The target was the small subunit of bacterial nitrite reductase [NAD(P)H].

Target sequence: MNKGLMINLGPMNQVAVGHGFCFIVKESEIAVFRTRDGNLYAIENKCPHLQGPLADGIIGEGKVVCPLHGHKFDLESGEGSEDGECVKTFNVWEDHNNIMLEYS

Starting minibinder sequence: SEREIKYFAAKFLLANYRAEPNISLDEIAKRQNAYADHLVKLFGLDEDIKKEILKFFSNIKDPVKFEEKRRELIEEKNGTPEDLIELIEELQ

This is the structural model for those sequences.
Amino acid sequence: MNKGLMINLGPMNQVAVGHGFCFIVKESEIAVFRTRDGNLYAIENKCPHLQGPLADGIIGEGKVVCPLHGHKFDLESGEGSEDGECVKTFNVWEDHNNIMLEYS
Amino acid sequence: SEREIKYFAAKFLLANYRAEPNISLDEIAKRQNAYADHLVKLFGLDEDIKKEILKFFSNIKDPVKFEEKRRELIEEKNGTPEDLIELIEELQ
């Protein structure tokens, strides 16, 4: 029924390679990451531990490290390294040098 | 590069200061040390780089003025990791 809302977040250069950036989408904070291998990932920005901003975390080995207490989350699956911790993931891709997000 | 690593460390500090504006110097130093360990592991860096990063962020000669200026930086909402690095460089 509902296939998600397709949103153009703007140019790719908003997100530096190797970094994340937080977008506000329909009152939600979504962290979008550009990995050095050329992939895009989108997850909830708020770390479930203490709501740390995941967009500001360091990324590597397919994970992001929350800047407050170092909890880790898999960028593809959203699965956390601590028991019971996970974050929602979103489909994100590049189209004509823009970042496209499927918000659902 | 050393500049990129300082950038990530500054990004970390801004996130913590924005989340906890009144965080104690002891607590932020403890978190900074833990974060430096993550940087070393993820970038494959040696302990000398870790020490340089920690020294850069701890070698502030006027901590009262630093606290005052960093609060101003956080309130601007657009304060960047580069802005924080420049502030620290001014106060060393």
């Amino acid at each position: 029924m509902n296939k998600g809302l397709m949103i153009n977040l703007g140019p790719m250069n908003q997100v530096a390679v190797g970094h994340g950036f937080c977008f506000i989408v329909k009152e939600s904070e979504i962290a979008v990451f550009r990995t050095r291998d050329g992939n895009l990932y989108a997850i909830e920005n708020k770390c479930p531990h203490l709501q740390g901003p995941l967009a500001d975390g360091i990324i590597g080995e397919g994970k992001v490290v929350c800047p407050l207490h170092g909890h880790k989350f898999d960028l593809e699956s959203g699965e956390g390294s601590e028991d019971g911790e996970c974050v929602k993931t979103f489909n994100v891709w590049e189209d004509h040098n823009n970042i496209m997000l499927e918000y659902s | 590069s050393e500049r990129e690593i300082k950038y990530f460390a500054a990004k970390f500090l801004l996130a913590n200061y924005r989340a906890e504006p009144n965080i104690s110097l002891d607590e932020i130093a403890k978190r900074q040390n833990a974060y430096a360990d993550h940087l070393v592991k993820l970038f494959g860096l040696d302990e000398d780089i870790k020490k340089e990063i920690l020294k850069f962020f701890s070698n502030i000669k006027d901590p009262v003025k630093f606290e005052e200026k960093r609060r101003e930086l956080i309130e601007e909402k657009n304060g960047t990791p580069e802005d924080l690095i420049e502030l620290i460089e001014e106060l060393q």

All structures and effects on binding described here were computed, not measured.

The first mutant, L39Q, far outperformed the starting design in silico. On binder helix 2, glutamine lay against target I58 just as leucine had, but hydrogen bonds appeared elsewhere, from binder E4 to target H19 and from binder Y35 to the backbone of target V65. The benefit may therefore have come from a better seating of both helices. L39Q was carried forward.

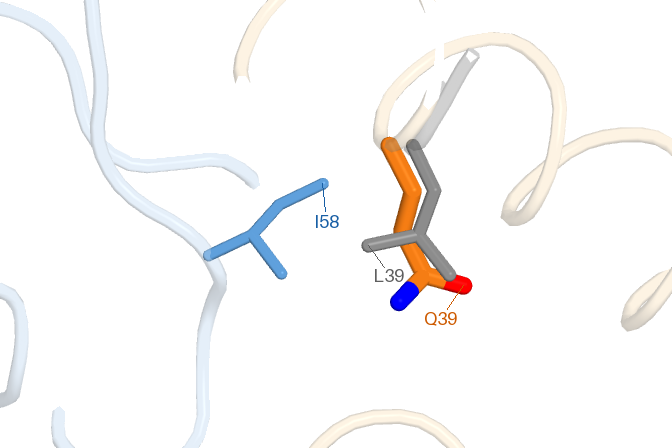
L39Q beside target I58, with the old side chain in gray, the new one in orange and the target in blue. These views use one predicted model apiece and draw its polar contacts as dashes; some don't hold up in repeat predictions, and the text doesn't count them.

Y35M, also on helix 2, came out far behind the best design so far in the prediction. The tyrosine had hydrogen-bonded to the backbone of target I58 and V65 while resting against both residues and P67. Methionine offers neither a hydroxyl nor a ring, and the mutant could not be placed reliably on the target.

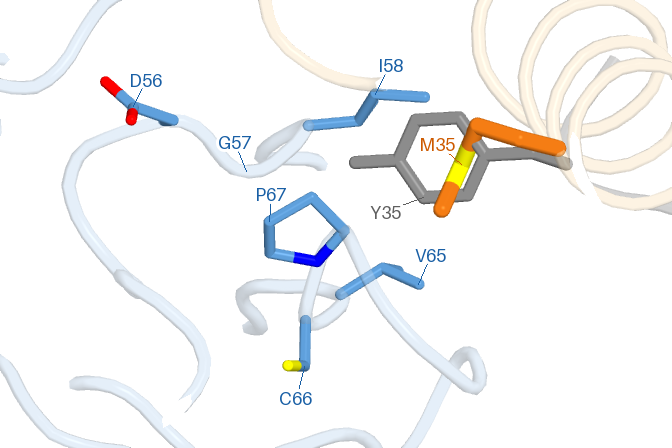
Y35M among target I58, V65, C66 and P67.

The helix 2 edit R31Q was expected to reduce affinity sharply. Arginine had only grazed target L68 and H69, yet glutamine left the binder without a well-defined docking position. Such faint contacts did not explain the loss.

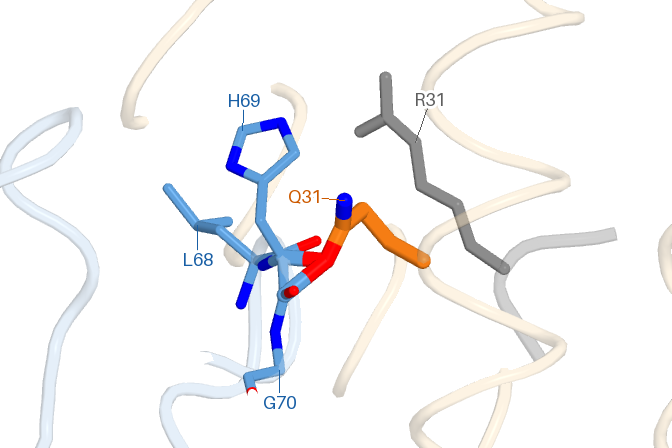
R31Q near target L68, H69 and G70.

On helix 1, E4Q underperformed by a wide margin in silico. Glutamate had formed a salt bridge with target R36 and a hydrogen bond to target H19, whereas the mutant yielded no convincing complex. Because glutamine is similar in size and can still form hydrogen bonds, the negative charge was probably what mattered.

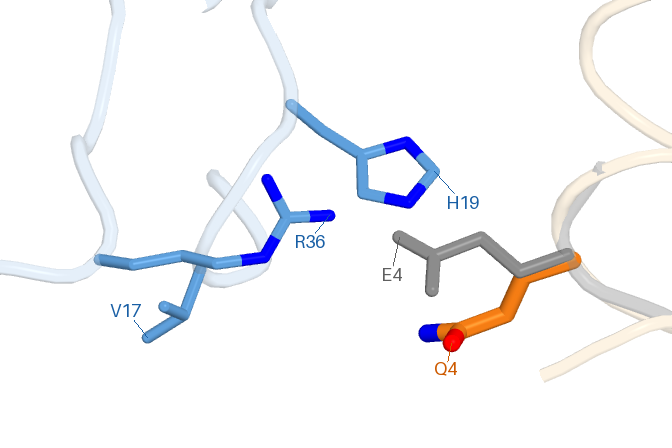
E4Q laid onto the earlier design's pose, with target V17, H19 and R36.

With N16V, further along helix 1, predicted affinity fell steeply. Asparagine had hydrogen-bonded to the backbone of target P67 and leaned on target L68. The mutant's placement was uncertain, plausibly because a valine side chain cannot satisfy an exposed backbone group.

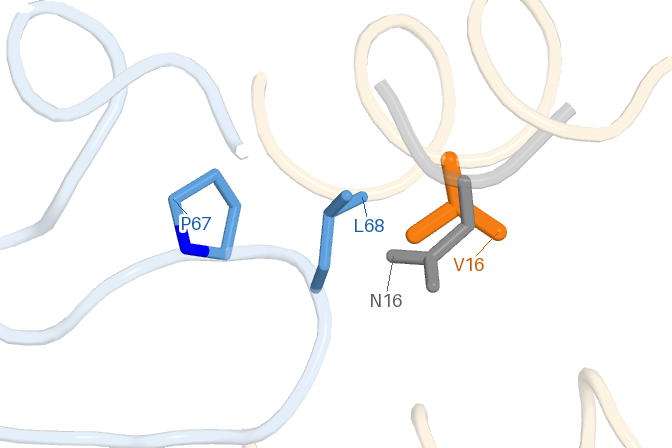
N16V next to target P67 and L68.

H38A came out behind in the prediction. The helix 2 histidine had rested on target V65, while the shorter alanine scarcely reached V65 or K72. Binder Y35 also lost its hydrogen bond to the V65 backbone, binder L42 shifted from target I58 and G60 to K63, and binder F43 settled against target I59 and G60. This rearrangement suggested that a side chain long enough to reach V65 helped keep the helix aligned.

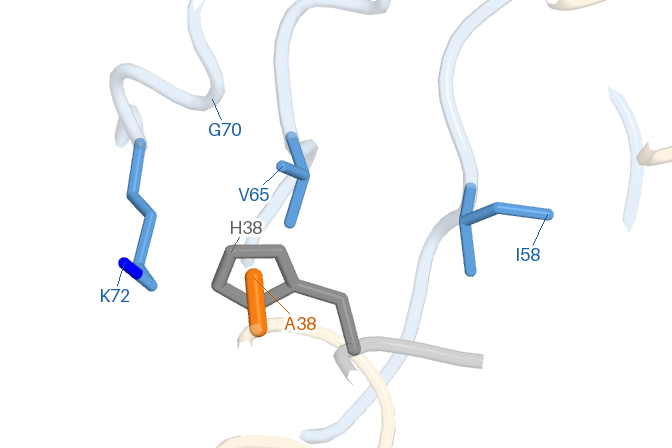
H38A with target I58, V65, G70 and K72.

The mutant F8L underperformed the best design so far in silico. From helix 1, phenylalanine had spanned target H19 and I58, but leucine retained only H19. The larger ring seemed necessary to cover the hydrophobic isoleucine as well.

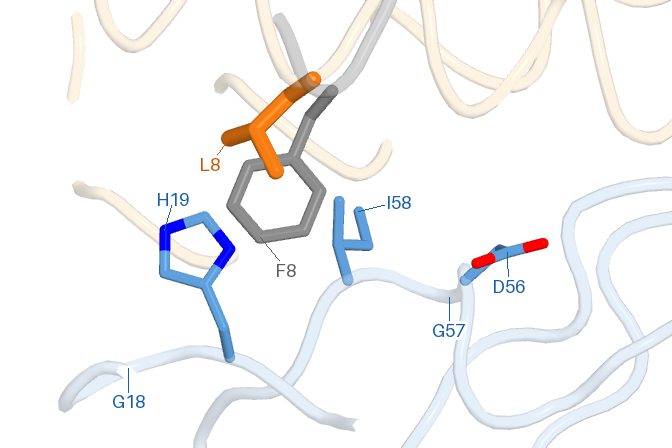
F8L with target H19, D56, G57 and I58.

The pair E4K/E20Q was expected to reduce affinity greatly, and no dependable binding mode emerged. Binder E20, in a loop, had merely brushed target H69, whereas E4 had engaged target H19 and R36. A lysine facing the positively charged R36 was the likelier cause, although the two edits were not separated.

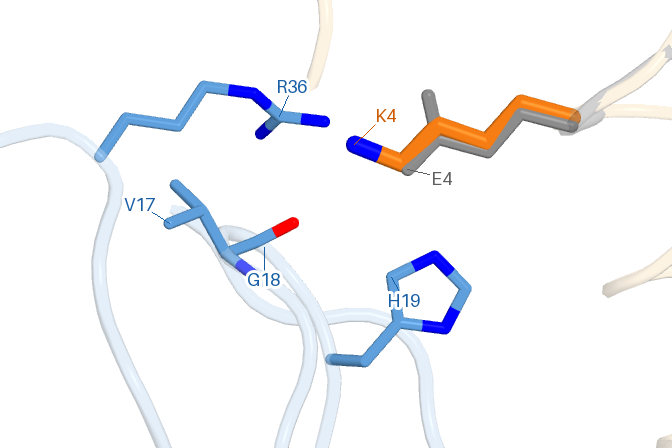
E4K laid onto the earlier design's pose, with target V17, G18, H19 and R36.

For E4K/Q39R, the prediction placed the mutant far behind. The original residues had contacted target H19 and R36 from position 4 and target I58 from position 39, and their replacements gave no trustworthy arrangement. Repulsion from R36 was again plausible, but a bulky, charged arginine beside I58 could also have contributed.

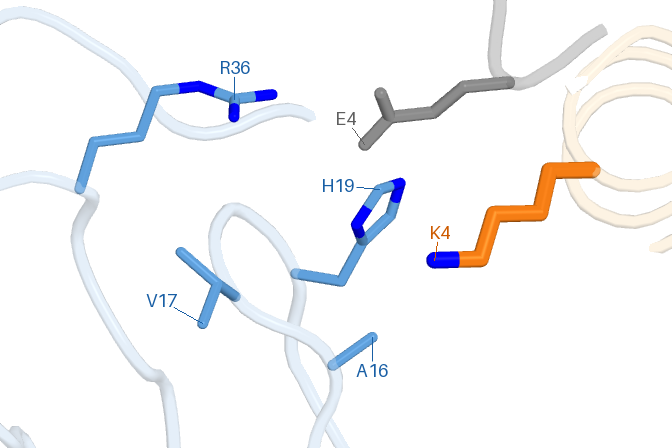
E4K near target A16, V17, H19 and R36.

F12L/L42E, with an edit on each interface helix, underperformed severely in silico. Binder F12 had covered target P67, and binder L42 had lain across target I58, G60 and E61. The mutant's position could not be resolved with confidence. Losing the ring over the proline, bringing a negative charge near E61, or both might have been responsible.

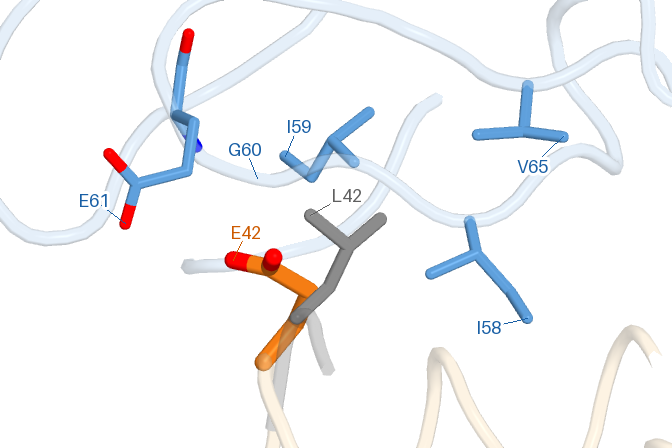
L42E alongside target I58, G60 and E61.

The single edit F12R was expected to reduce affinity. Arginine still lay against target P67, so the contacts alone did not account for the decline. Aromatic rings often stack favorably on proline, and a flexible, charged chain may have been a poorer partner.

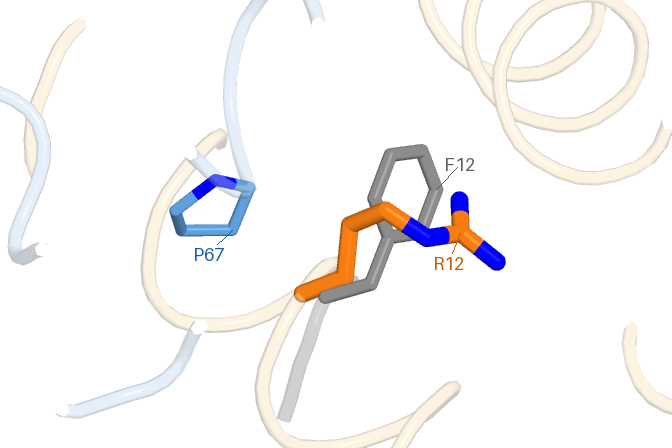
F12R beside target P67.

Y7V, on helix 1, came out ahead of the best design so far in the prediction. Valine preserved the tyrosine's contact with target H19. Binder K11 gained a hydrogen bond to H19 while giving up a salt bridge with target D56, and binder Y35 added contact with target C66. The smaller side chain may have made room for the lysine to approach the histidine. Y7V was retained alongside L39Q.

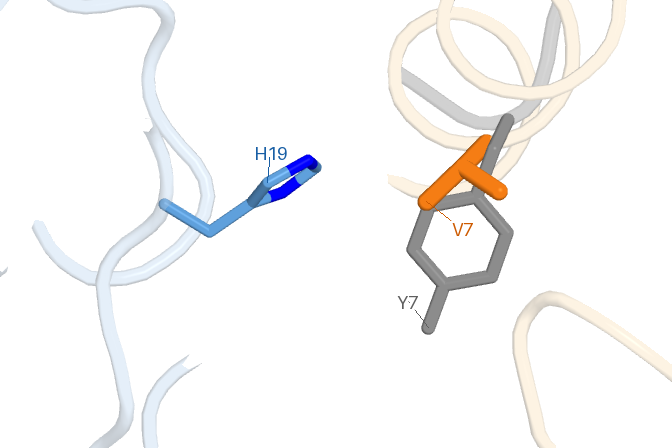
Y7V next to target H19.

Tried on this updated design, Y35M again underperformed heavily in silico. Methionine touched target V65 and P67, but the tyrosine's backbone hydrogen bonds and its contacts with target I58 and C66 were gone. Binder H38 also lost its contact with V65. Hydrophobic bulk alone was apparently insufficient at position 35.

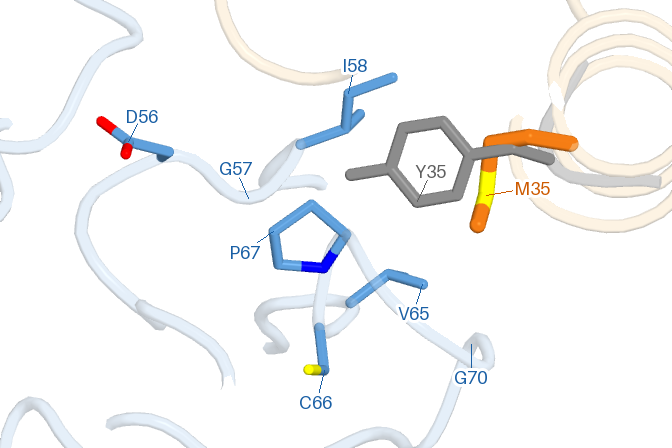
Y35M with target I58, V65, C66, P67 and G70.

F43Q, on helix 2, was expected to enhance affinity. Phenylalanine had only skimmed target I59, whereas glutamine hydrogen-bonded to its backbone. An amide able to pair with this loop was probably more useful than a ring making little contact, and the edit was kept.

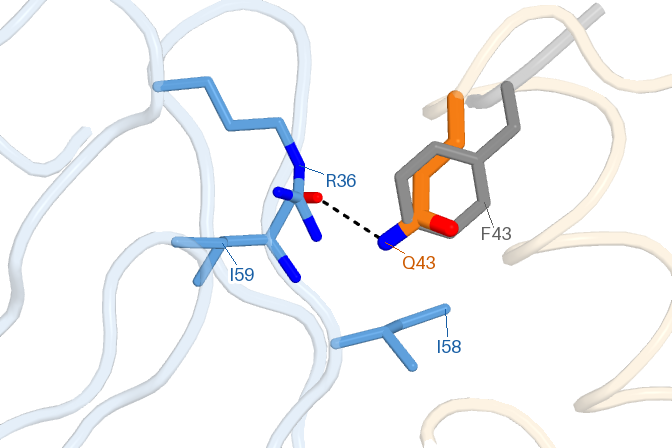
F43Q near target R36, I58 and I59.

The double mutant E20Y/H38D outperformed the best design so far in silico. In the binder loop, E20 had held no consistent contact, while Y20 both rested against target H69 and hydrogen-bonded to it. D38 maintained the histidine's contact with target V65 and added a salt bridge with target K72, pairing an acid with a basic strand residue. Elsewhere, binder L42 gained contact with target E61, and binder Y35 lost contact with target C66. Either edit or both could have supplied the advantage, and they were carried forward together.

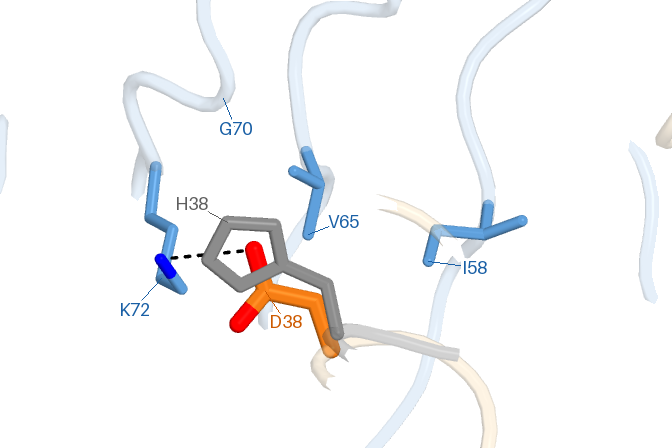
H38D with target I58, V65, G70 and K72.

Y35E fell far behind in the prediction. Where tyrosine had bonded to the target backbone and fitted against I58, V65 and P67, glutamate made no lasting contact. A carboxylate was presumably ill suited to this largely nonpolar patch and, like methionine, could not reproduce the combination of ring and hydroxyl.

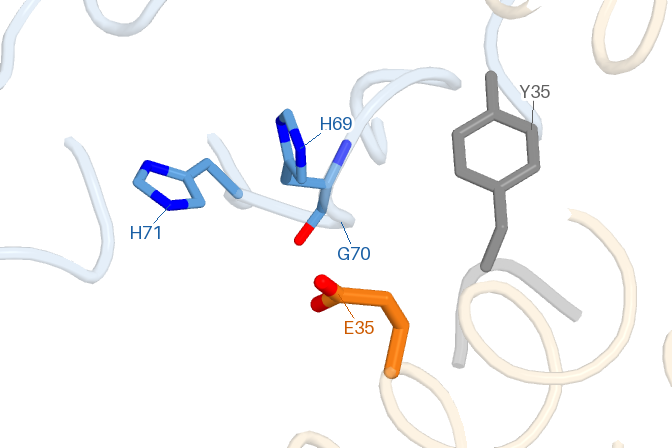
Y35E with the old binder laid onto the new pose, showing target H69, G70 and H71.

The best design overall carried Y7V/E20Y/H38D/L39Q/F43Q. It far outperformed the starting design in silico, and its interface was predicted with confidence.

Final minibinder sequence: SEREIKVFAAKFLLANYRAYPNISLDEIAKRQNAYADDQVKLQGLDEDIKKEILKFFSNIKDPVKFEEKRRELIEEKNGTPEDLIELIEELQ

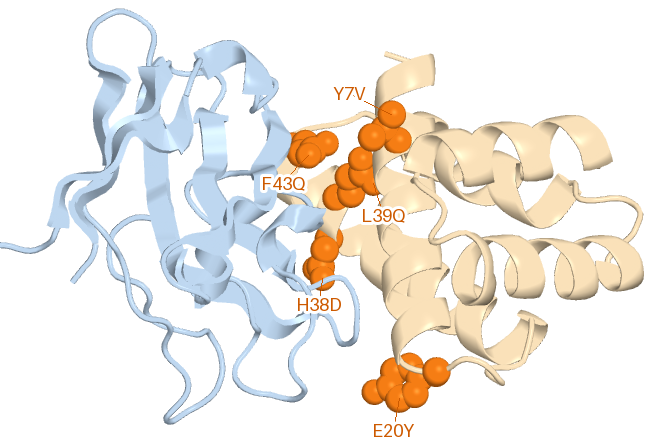
The whole final complex, with the target in pale blue, the binder in pale orange and the side chains that differ from the start as orange spheres.

Taken together, the predictions favored a binder that covered the nonpolar surface of target I58, V65 and P67 while hydrogen-bonding to the surrounding backbone. Tyrosine at binder position 35 did both. It was supported by phenylalanines at position 8, across target H19 and I58, and position 12, on target P67. Amides suited the backbone sites, with binder N16 reaching target P67 and binder Q43 reaching target I59, and glutamine was also strongly preferred to leucine at position 39.

Around this center, the predictions favored an acid at binder position 4 opposite target R36, and a compact valine at position 7 beside target H19. Tyrosine at position 20, against target H69, and aspartate at position 38, facing target K72, were favored as a pair. The changes to avoid were removing the negative charge at position 4, replacing Y35 or the rings at positions 8 and 12, exchanging N16 for a nonpolar valine, and trimming position 38 to alanine. Binder R31 was also best retained, although its sparse contacts offered no reason why.